The target is a four helix bundle protein from the Bacteroidota/Chlorobiota group.

Target sequence: MKKNDLLERTFKFGVDCIKFLRNLPNYPEYKVIRFQICKSATSLEANYEESQAGSSLKDFRNKIRISLRETRETNYWLRIIKSLSDFESSELDTLLQESFELKNIFGSILNNTKDKDNNIN

Starting minibinder sequence: LEGWTAKQLSDLAKAYWRAIQRTKGKIEALKHDDGYAGTVARLRAKKRALMALFYMLNILTVKRAREEQ

Backbone model:
């Protein structure tokens, strides 16, 4: 069965973050950053996958909110790496752009899944 | 969808979300009745297709909003 594009996209993003972290030099300042991104990038994907499980609307939206928060955190740490880097990295720039886009997509999903039945008397 | 604004795409996504919730409600009503197993299977397939379109519309909304800046 054909996967939806966003599910594949979030999975690929998480994997690409981990691959990128493997290529960072072993400077002490990167040790904390590696841990934080590994956690947040896998969490954003896992929560998005979990949202697909046919949960209640409330649980679905909660999982999307968690994915959004973790995406923002991943973007933050990637920006820290960019600020610390002495050299340009197209791989880092690609991840920065993708994290920004995923953040906006999760925001759009939250905007478009508000429960109309709860707002009607 | 060429020529649609980000707002129009978002409104369409909301309409798809409502259709998804109606389909989910039908599944919930029938899923424990073995006499409706075939109907439930078709409704689940319909829901999967609607979800795929919903996600595509959210992606397009974000792309179009960026273009409108």
């Amino acid at each position: 069965m054909k996967k939806n594009d966003l599910l594949e996209r979030t999975f690929k993003f998480g994997v690409d973050c981990i691959k990128f972290l493997r290529n960072l030099p072993n400077y002490p300042e990167y040790k904390v950053i590696r841990f934080q991104i590994c956690k947040s990038a896998t969490s954003l994907e896992a929560n998005y996958e979990e949202s697909q499980a046919g949960s209640s609307l409330k649980d679905f939206r909660n999982k999307i909110r968690i994915s959004l928060r973790e995406t923002r955190e991943t973007n933050y740490w990637l920006r820290i790496i960019k600020s610390l880097s002495d050299f340009e990295s197209s791989e880092l720039d690609t991840l920065l752009q993708e994290s920004f886009e995923l953040k906006n997509i999760f925001g759009s999903i939250l905007n478009n899944t508000k429960d109309k039945d709860n707002n009607i008397n | 969808l060429e020529g649609w604004t980000a707002k129009q795409l978002s409104d369409l996504a909301k309409a798809y979300w409502r259709a998804i919730q109606r389909t989910k409600g039908k599944i919930e009503a029938l899923k424990h009745d073995d006499g409706y197993a075939g109907t439930v299977a078709r409704l689940r397939a319909k829901k999967r297709a609607l979800m795929a379109l919903f996600y595509m519309l959210n992606i397009l909304t974000v792309k179009r909003a960026r273009e409108e800046q």

All structures and binding effects described here are computed, and none has been measured.

The first mutant puts leucine in place of Ile59 in the starting design, which serves as the reference until a mutant improves on it. Ile59 lies on the binder's helix 2 and rests against target Ile105. Predicted engagement of the target wanes. The mutant has no reliable bound pose, so its contacts are unknown. Since the two side chains match in size and are both hydrophobic, the fit may depend on where the chain branches.

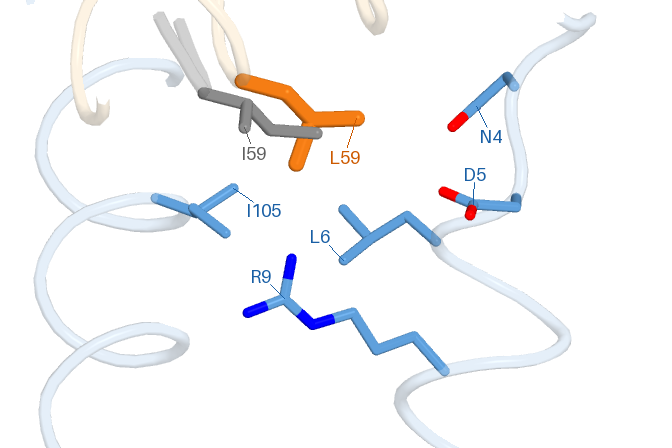
Leucine (orange) in place of binder Ile59 (gray), with target Asn4, Asp5, Leu6, Arg9 and Ile105 in blue. In every panel, a dashed line is a polar contact in that particular model; a bond that most other predictions lack is treated as absent in the text.

The next mutant has alanine in place of Ser10, a helix 1 residue that hydrogen bonds to target Asn112. Swapped into the reference, this substitution is predicted to impair binding. The position of the binder on the target becomes uncertain. Alanine is serine without the hydroxyl, which makes the loss of that hydrogen bond the simplest explanation.

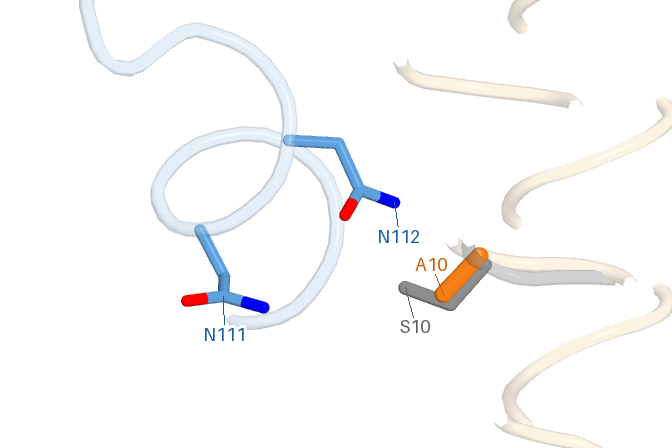
Alanine in place of binder Ser10, with target Asn111 and Asn112.

Serine in place of Asn58 alters a helix 2 residue that hydrogen bonds to target Ser108, Asn112 and the backbone of Ile109, while also lying against Ser108 and Ile109. This mutant is dropped, as it is expected to bind worse. No dependable complex emerges. Serine is still polar, but it is probably too short to replace an amide that can donate and accept hydrogen bonds through separate atoms.

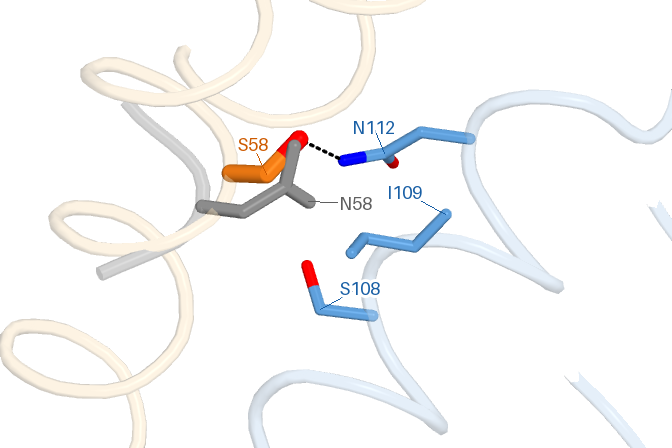
Serine in place of binder Asn58, with target Ser108, Ile109 and Asn112.

Lysine in place of Arg48 changes a helix 2 position that has no stable contact with the target. The substitution leaves the design binding no differently in the prediction, and the reference stands. Lysine finds no lasting partner either, so this exchange of one positive side chain for another appears to fall outside the interface.

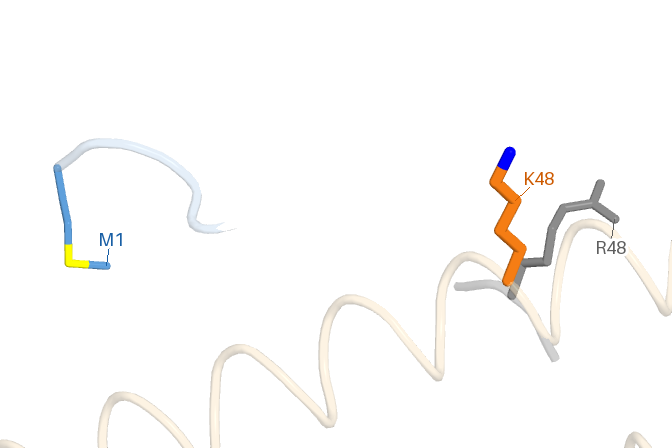
Lysine in place of binder Arg48, with target Met1.

Another helix 2 mutant carries arginine in place of Tyr55. The tyrosine touches target Tyr48, Gln52 and Ile109 and forms a hydrogen bond with Gln52. According to the prediction, the mutant binds worse than the reference. Its pose is too uncertain to assign contacts, but a charged group is likely to be costly to bury beside the nonpolar side chain of target Ile109.

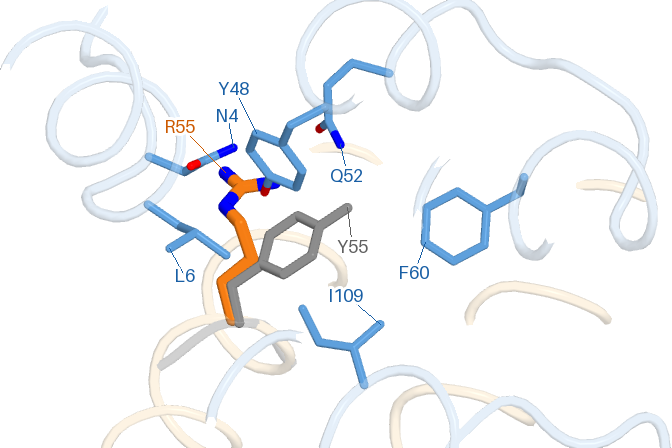
Arginine in place of binder Tyr55, overlaid on the reference pose, with target residues including Tyr48, Gln52, Phe60 and Ile109.

On helix 1, tyrosine in place of Trp17 replaces a ring system that lies against target Leu57, Phe60 and Thr113. For this mutant, the computed strength of binding shrinks. The binder cannot be placed with confidence. Aromatic character alone seems insufficient here, perhaps because tyrosine's single ring covers less of this largely hydrophobic patch than the broader indole does.

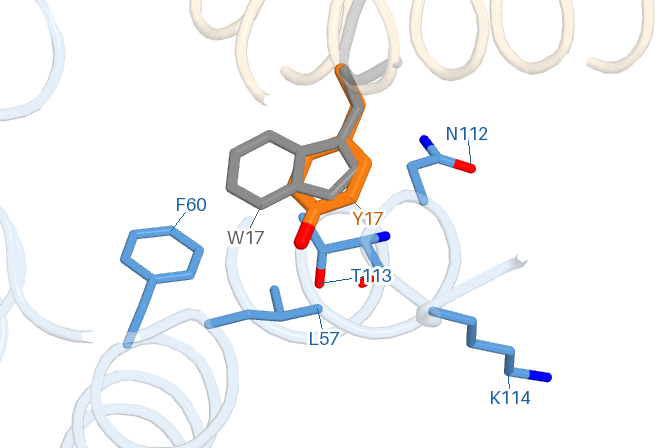
Tyrosine in place of binder Trp17, overlaid on the reference pose, with target residues including Leu57, Phe60 and Thr113.

Leucine in place of Lys14 changes a helix 1 residue that leans on target Asn112. Modelled engagement of the target weakens. With no well-defined complex to inspect, the cause remains open. One possibility is that a branched, wholly nonpolar side chain is a poor neighbor for the target's asparagine, whereas lysine offers a flexible stem and a water-compatible tip.

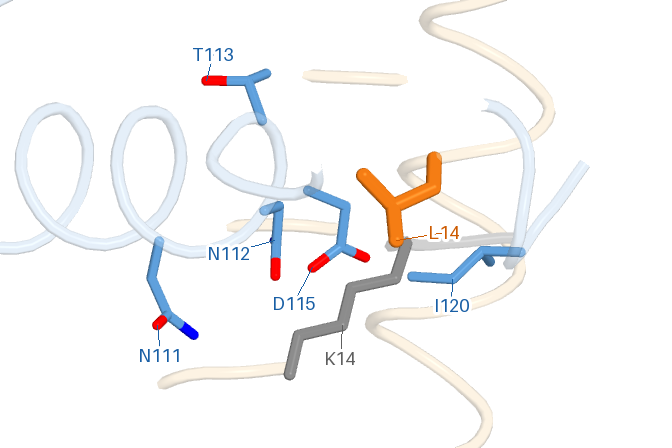
Leucine in place of binder Lys14, with target Asn111, Asn112, Thr113, Asp115 and Ile120.

The next mutant has aspartate in place of Val62, which sits on helix 2 against target Asn104 and Ile105. Introduced into the reference, the substitution impairs predicted binding. No trustworthy pose results. Aspartate would bring a carboxylate close to the target's hydrophobic Ile105 and negatively charged Glu101, so poor packing and charge repulsion may both contribute.

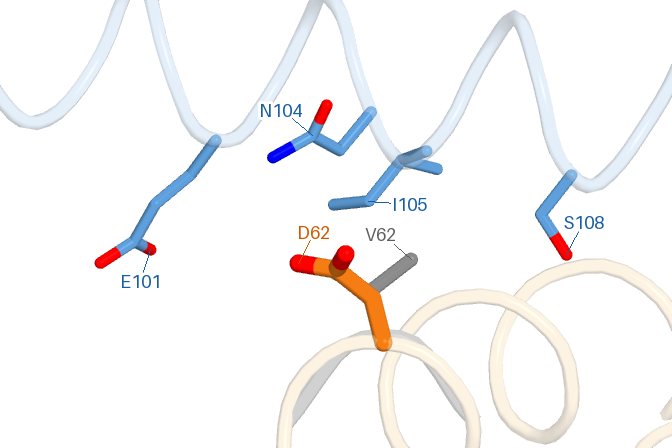
Aspartate in place of binder Val62, overlaid on the reference pose, with target Glu101, Asn104, Ile105 and Ser108.

Alanine in place of Arg48 returns to the helix 2 arginine that lacks a steady partner on the target. The prediction shows no gain and no loss, and the arginine is retained. Alanine also makes no persistent contact. Because it removes both the charge and most of the side chain, the result suggests that neither matters much for binding at this position.

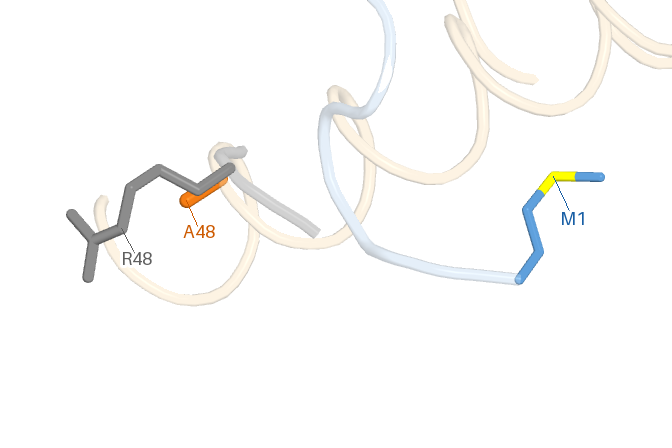
Alanine in place of binder Arg48, with target Met1.

Alanine in place of Phe54 shortens a helix 2 side chain that meets target Ile109, Asn112 and Thr113. The substitution makes the design a poorer binder in the computation. The bound arrangement is no longer clear. A methyl group cannot fill the space of a phenyl ring, and it probably leaves a gap in the middle of the interface.

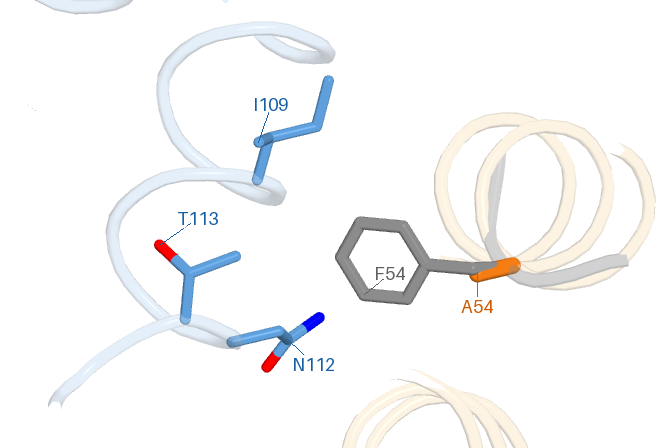
Alanine in place of binder Phe54, overlaid on the reference pose, with target Ile109, Asn112 and Thr113.

Histidine in place of Lys14 revisits the helix 1 contact with target Asn112. According to the prediction, this mutant binds about as well as the reference, and it is not carried forward. Histidine still touches target Asn112, adds a hydrogen bond to its backbone and reaches target Lys116, yet these extra contacts bring no evident benefit. Taken with the leucine mutant, the result suggests that the position prefers a side chain with a polar group.

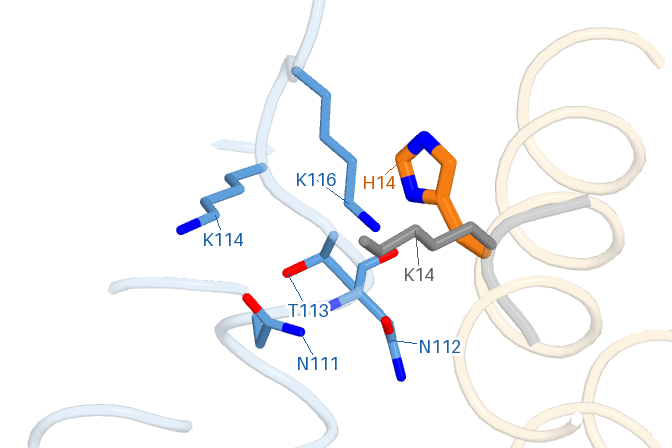
Histidine in place of binder Lys14, with target Asn111, Asn112, Thr113, Lys114 and Lys116.

Lysine in place of Ser10 again replaces the helix 1 serine that hydrogen bonds to target Asn112. For this mutant, the expected strength of binding falls. The complex is too poorly defined to show where the lysine goes. As neither alanine nor lysine stands in for serine, the site seems to call for a polar group held close to the binder's backbone.

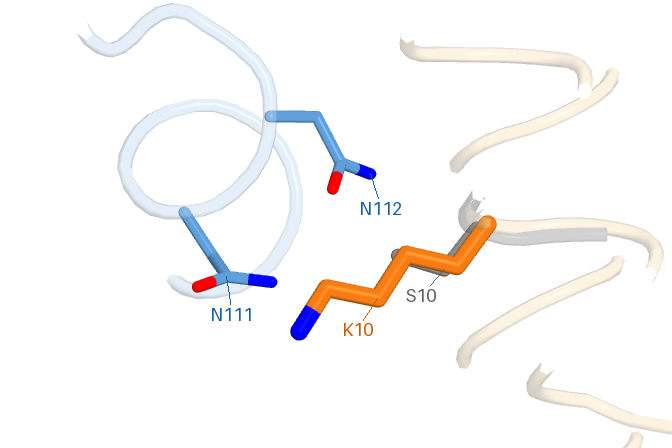
Lysine in place of binder Ser10, overlaid on the reference pose, with target Asn111 and Asn112.

Leucine in place of Tyr55 replaces the helix 2 ring that contacts target Tyr48, Gln52 and Ile109 and hydrogen bonds to Gln52. Predicted engagement of the target intensifies greatly, and this mutant becomes the reference. Leucine keeps only the contact with target Ile109. Elsewhere, binder Ile20 and Lys24 now rest on target Leu57 and binder Met51 meets target Phe60, while Lys24 gives up a hydrogen bond to the backbone of target Ser55. A compact hydrophobic residue may let the binder settle against the target in a way that bulky tyrosine and long, charged arginine do not, with the new packing outweighing the lost hydrogen bonds.

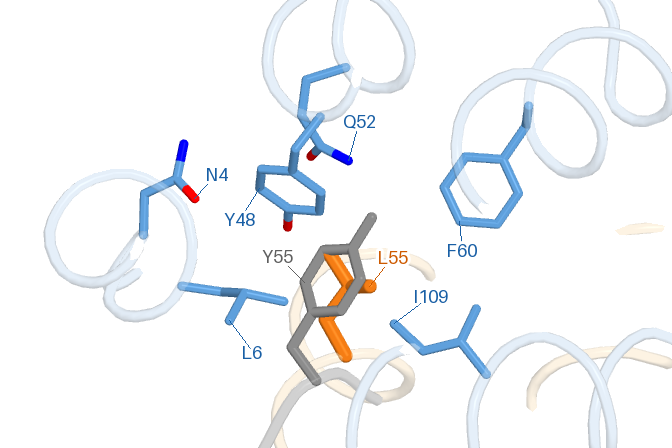
Leucine in place of binder Tyr55, with target residues including Tyr48, Gln52, Phe60 and Ile109.

The next mutant has histidine in place of Lys24, the helix 1 residue that now touches target Leu57. Swapped into the reference, the substitution strongly boosts predicted binding, and it is carried forward together with Leu55. Histidine touches the same target leucine, so the contacts alone do not explain the gain. A shorter, largely uncharged side chain may simply be easier to seat at the edge of a hydrophobic patch.

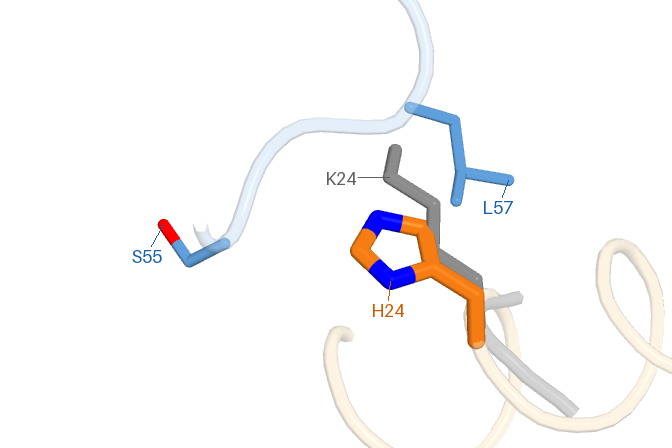
Histidine in place of binder Lys24, with target Ser55 and Leu57.

Threonine in place of Leu53 alters a helix 2 residue with no consistent target contact. This mutant is kept, as it is expected to bind better, and the reference now holds His24, Thr53 and Leu55. Threonine only grazes target Met1, which hardly accounts for the improvement. The effect may be indirect, for example through the way the binder's own helices fit together.

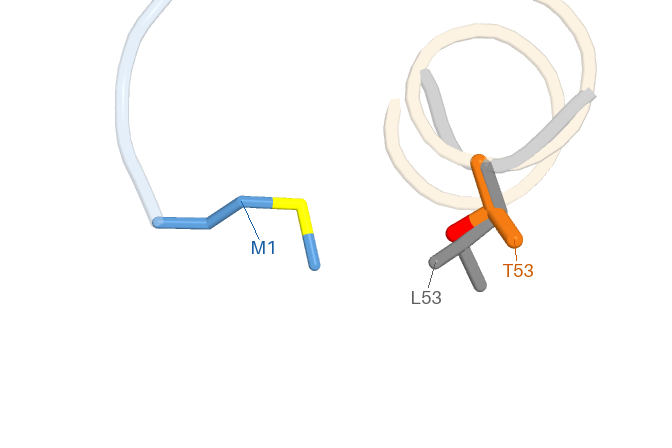
Threonine in place of binder Leu53, with target Met1.

Near the end of helix 2, isoleucine in place of Arg66 replaces a residue that forms a salt bridge with target Glu101. The substitution makes no appreciable difference to modelled binding, and the reference keeps its arginine. Isoleucine lies against target Phe100 and Glu101. Either this packing compensates for the lost charge pair, or the salt bridge contributes little at the rim of the interface.

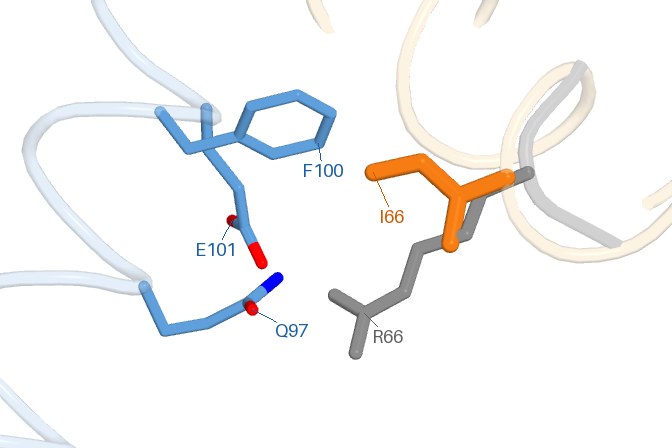
Isoleucine in place of binder Arg66, with target Gln97, Phe100 and Glu101.

Phenylalanine in place of Ile59 returns to the helix 2 contact with target Ile105. According to the prediction, the mutant binds worse than the reference, and it is set aside. The ring only brushes target Arg9 and Ile105, so the larger side chain makes looser contact. Together with the leucine mutant at this position, this points to a preference for the shape of isoleucine over hydrophobic bulk in general.

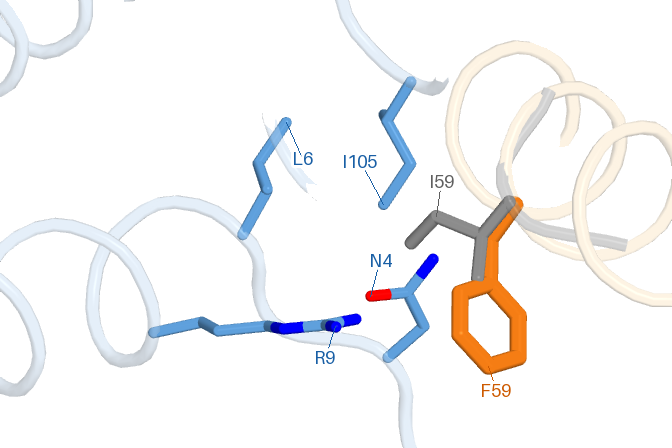
Phenylalanine in place of binder Ile59, with target Asn4, Leu6, Arg9 and Ile105.

Asparagine in place of His24 changes the helix 1 residue that sits against target Leu57. For this mutant, the computed strength of binding persists, and histidine stays in the reference. Asparagine maintains the contact with target Leu57. The histidine ring therefore seems dispensable, and the advantage over lysine more likely comes from a shorter side chain or the absence of a full positive charge.

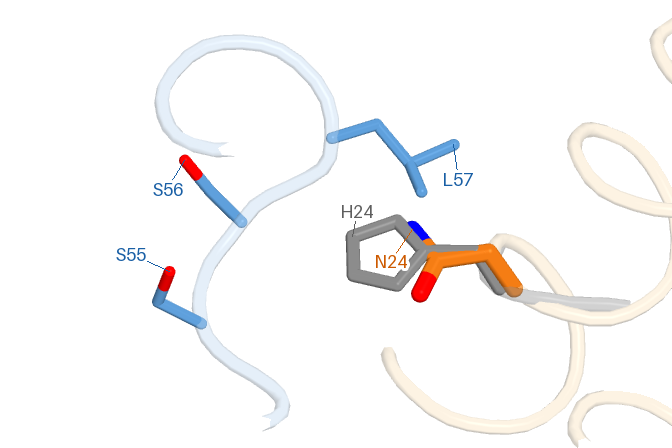
Asparagine in place of binder His24, with target Ser55, Ser56 and Leu57.

Lysine in place of Arg66 again changes the helix 2 salt bridge partner of target Glu101. Predicted engagement of the target remains essentially unchanged, and the substitution is not adopted. Lysine forms the same salt bridge. With arginine, lysine and isoleucine all faring alike, the position appears to tolerate quite different chemistries.

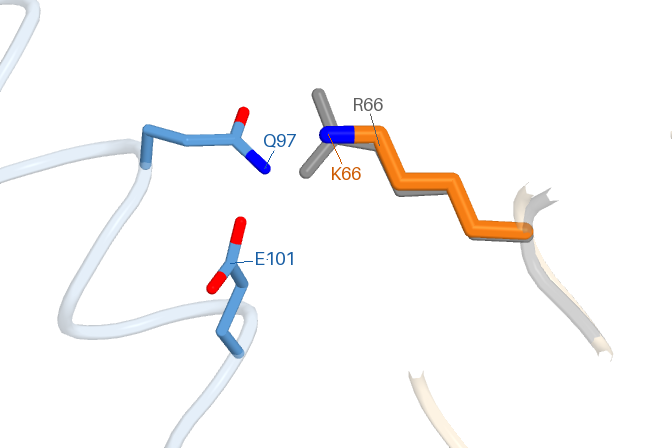
Lysine in place of binder Arg66, with target Gln97 and Glu101.

The best design overall carries histidine in place of Lys24, threonine in place of Leu53 and leucine in place of Tyr55. It is predicted to bind far better than the starting design, and its interface is modelled with confidence.

Final minibinder sequence: LEGWTAKQLSDLAKAYWRAIQRTHGKIEALKHDDGYAGTVARLRAKKRALMATFLMLNILTVKRAREEQ

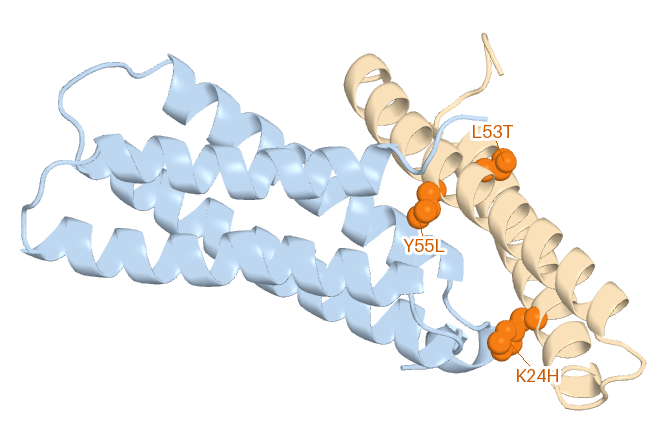
The whole final complex, with the target in pale blue, the binder in pale orange and the side chains that differ from the start as orange spheres.

Against this target, the predictions favor closely fitted hydrophobic side chains alongside a small set of hydrogen bonds. The binder's Ser10 and Asn58 supply those bonds around target Asn112, and lysine or histidine suits nearby binder position 14. Large aromatic residues are preferred at binder Trp17, over target Leu57 and Phe60, and at binder Phe54, over target Ile109 and Thr113. Compact aliphatic residues are preferred at binder Leu55, against target Ile109, and at binder Ile59 and Val62, against target Ile105. The binder's Ala13, Ile20, Gln21 and Met51 also line the interface, although no mutant tests them.

At the binder's edges, the predictions favor histidine or asparagine over lysine at position 24 and, for unclear reasons, threonine over leucine at position 53. Positions 48 and 66 accept every replacement tried. The changes they disfavor are smaller side chains at binder positions 17, 54 and 58, alanine or lysine at 10, leucine at 14, leucine or phenylalanine at 59, tyrosine at 55, and charged residues facing the target's isoleucines, as with arginine at 55 or aspartate at 62.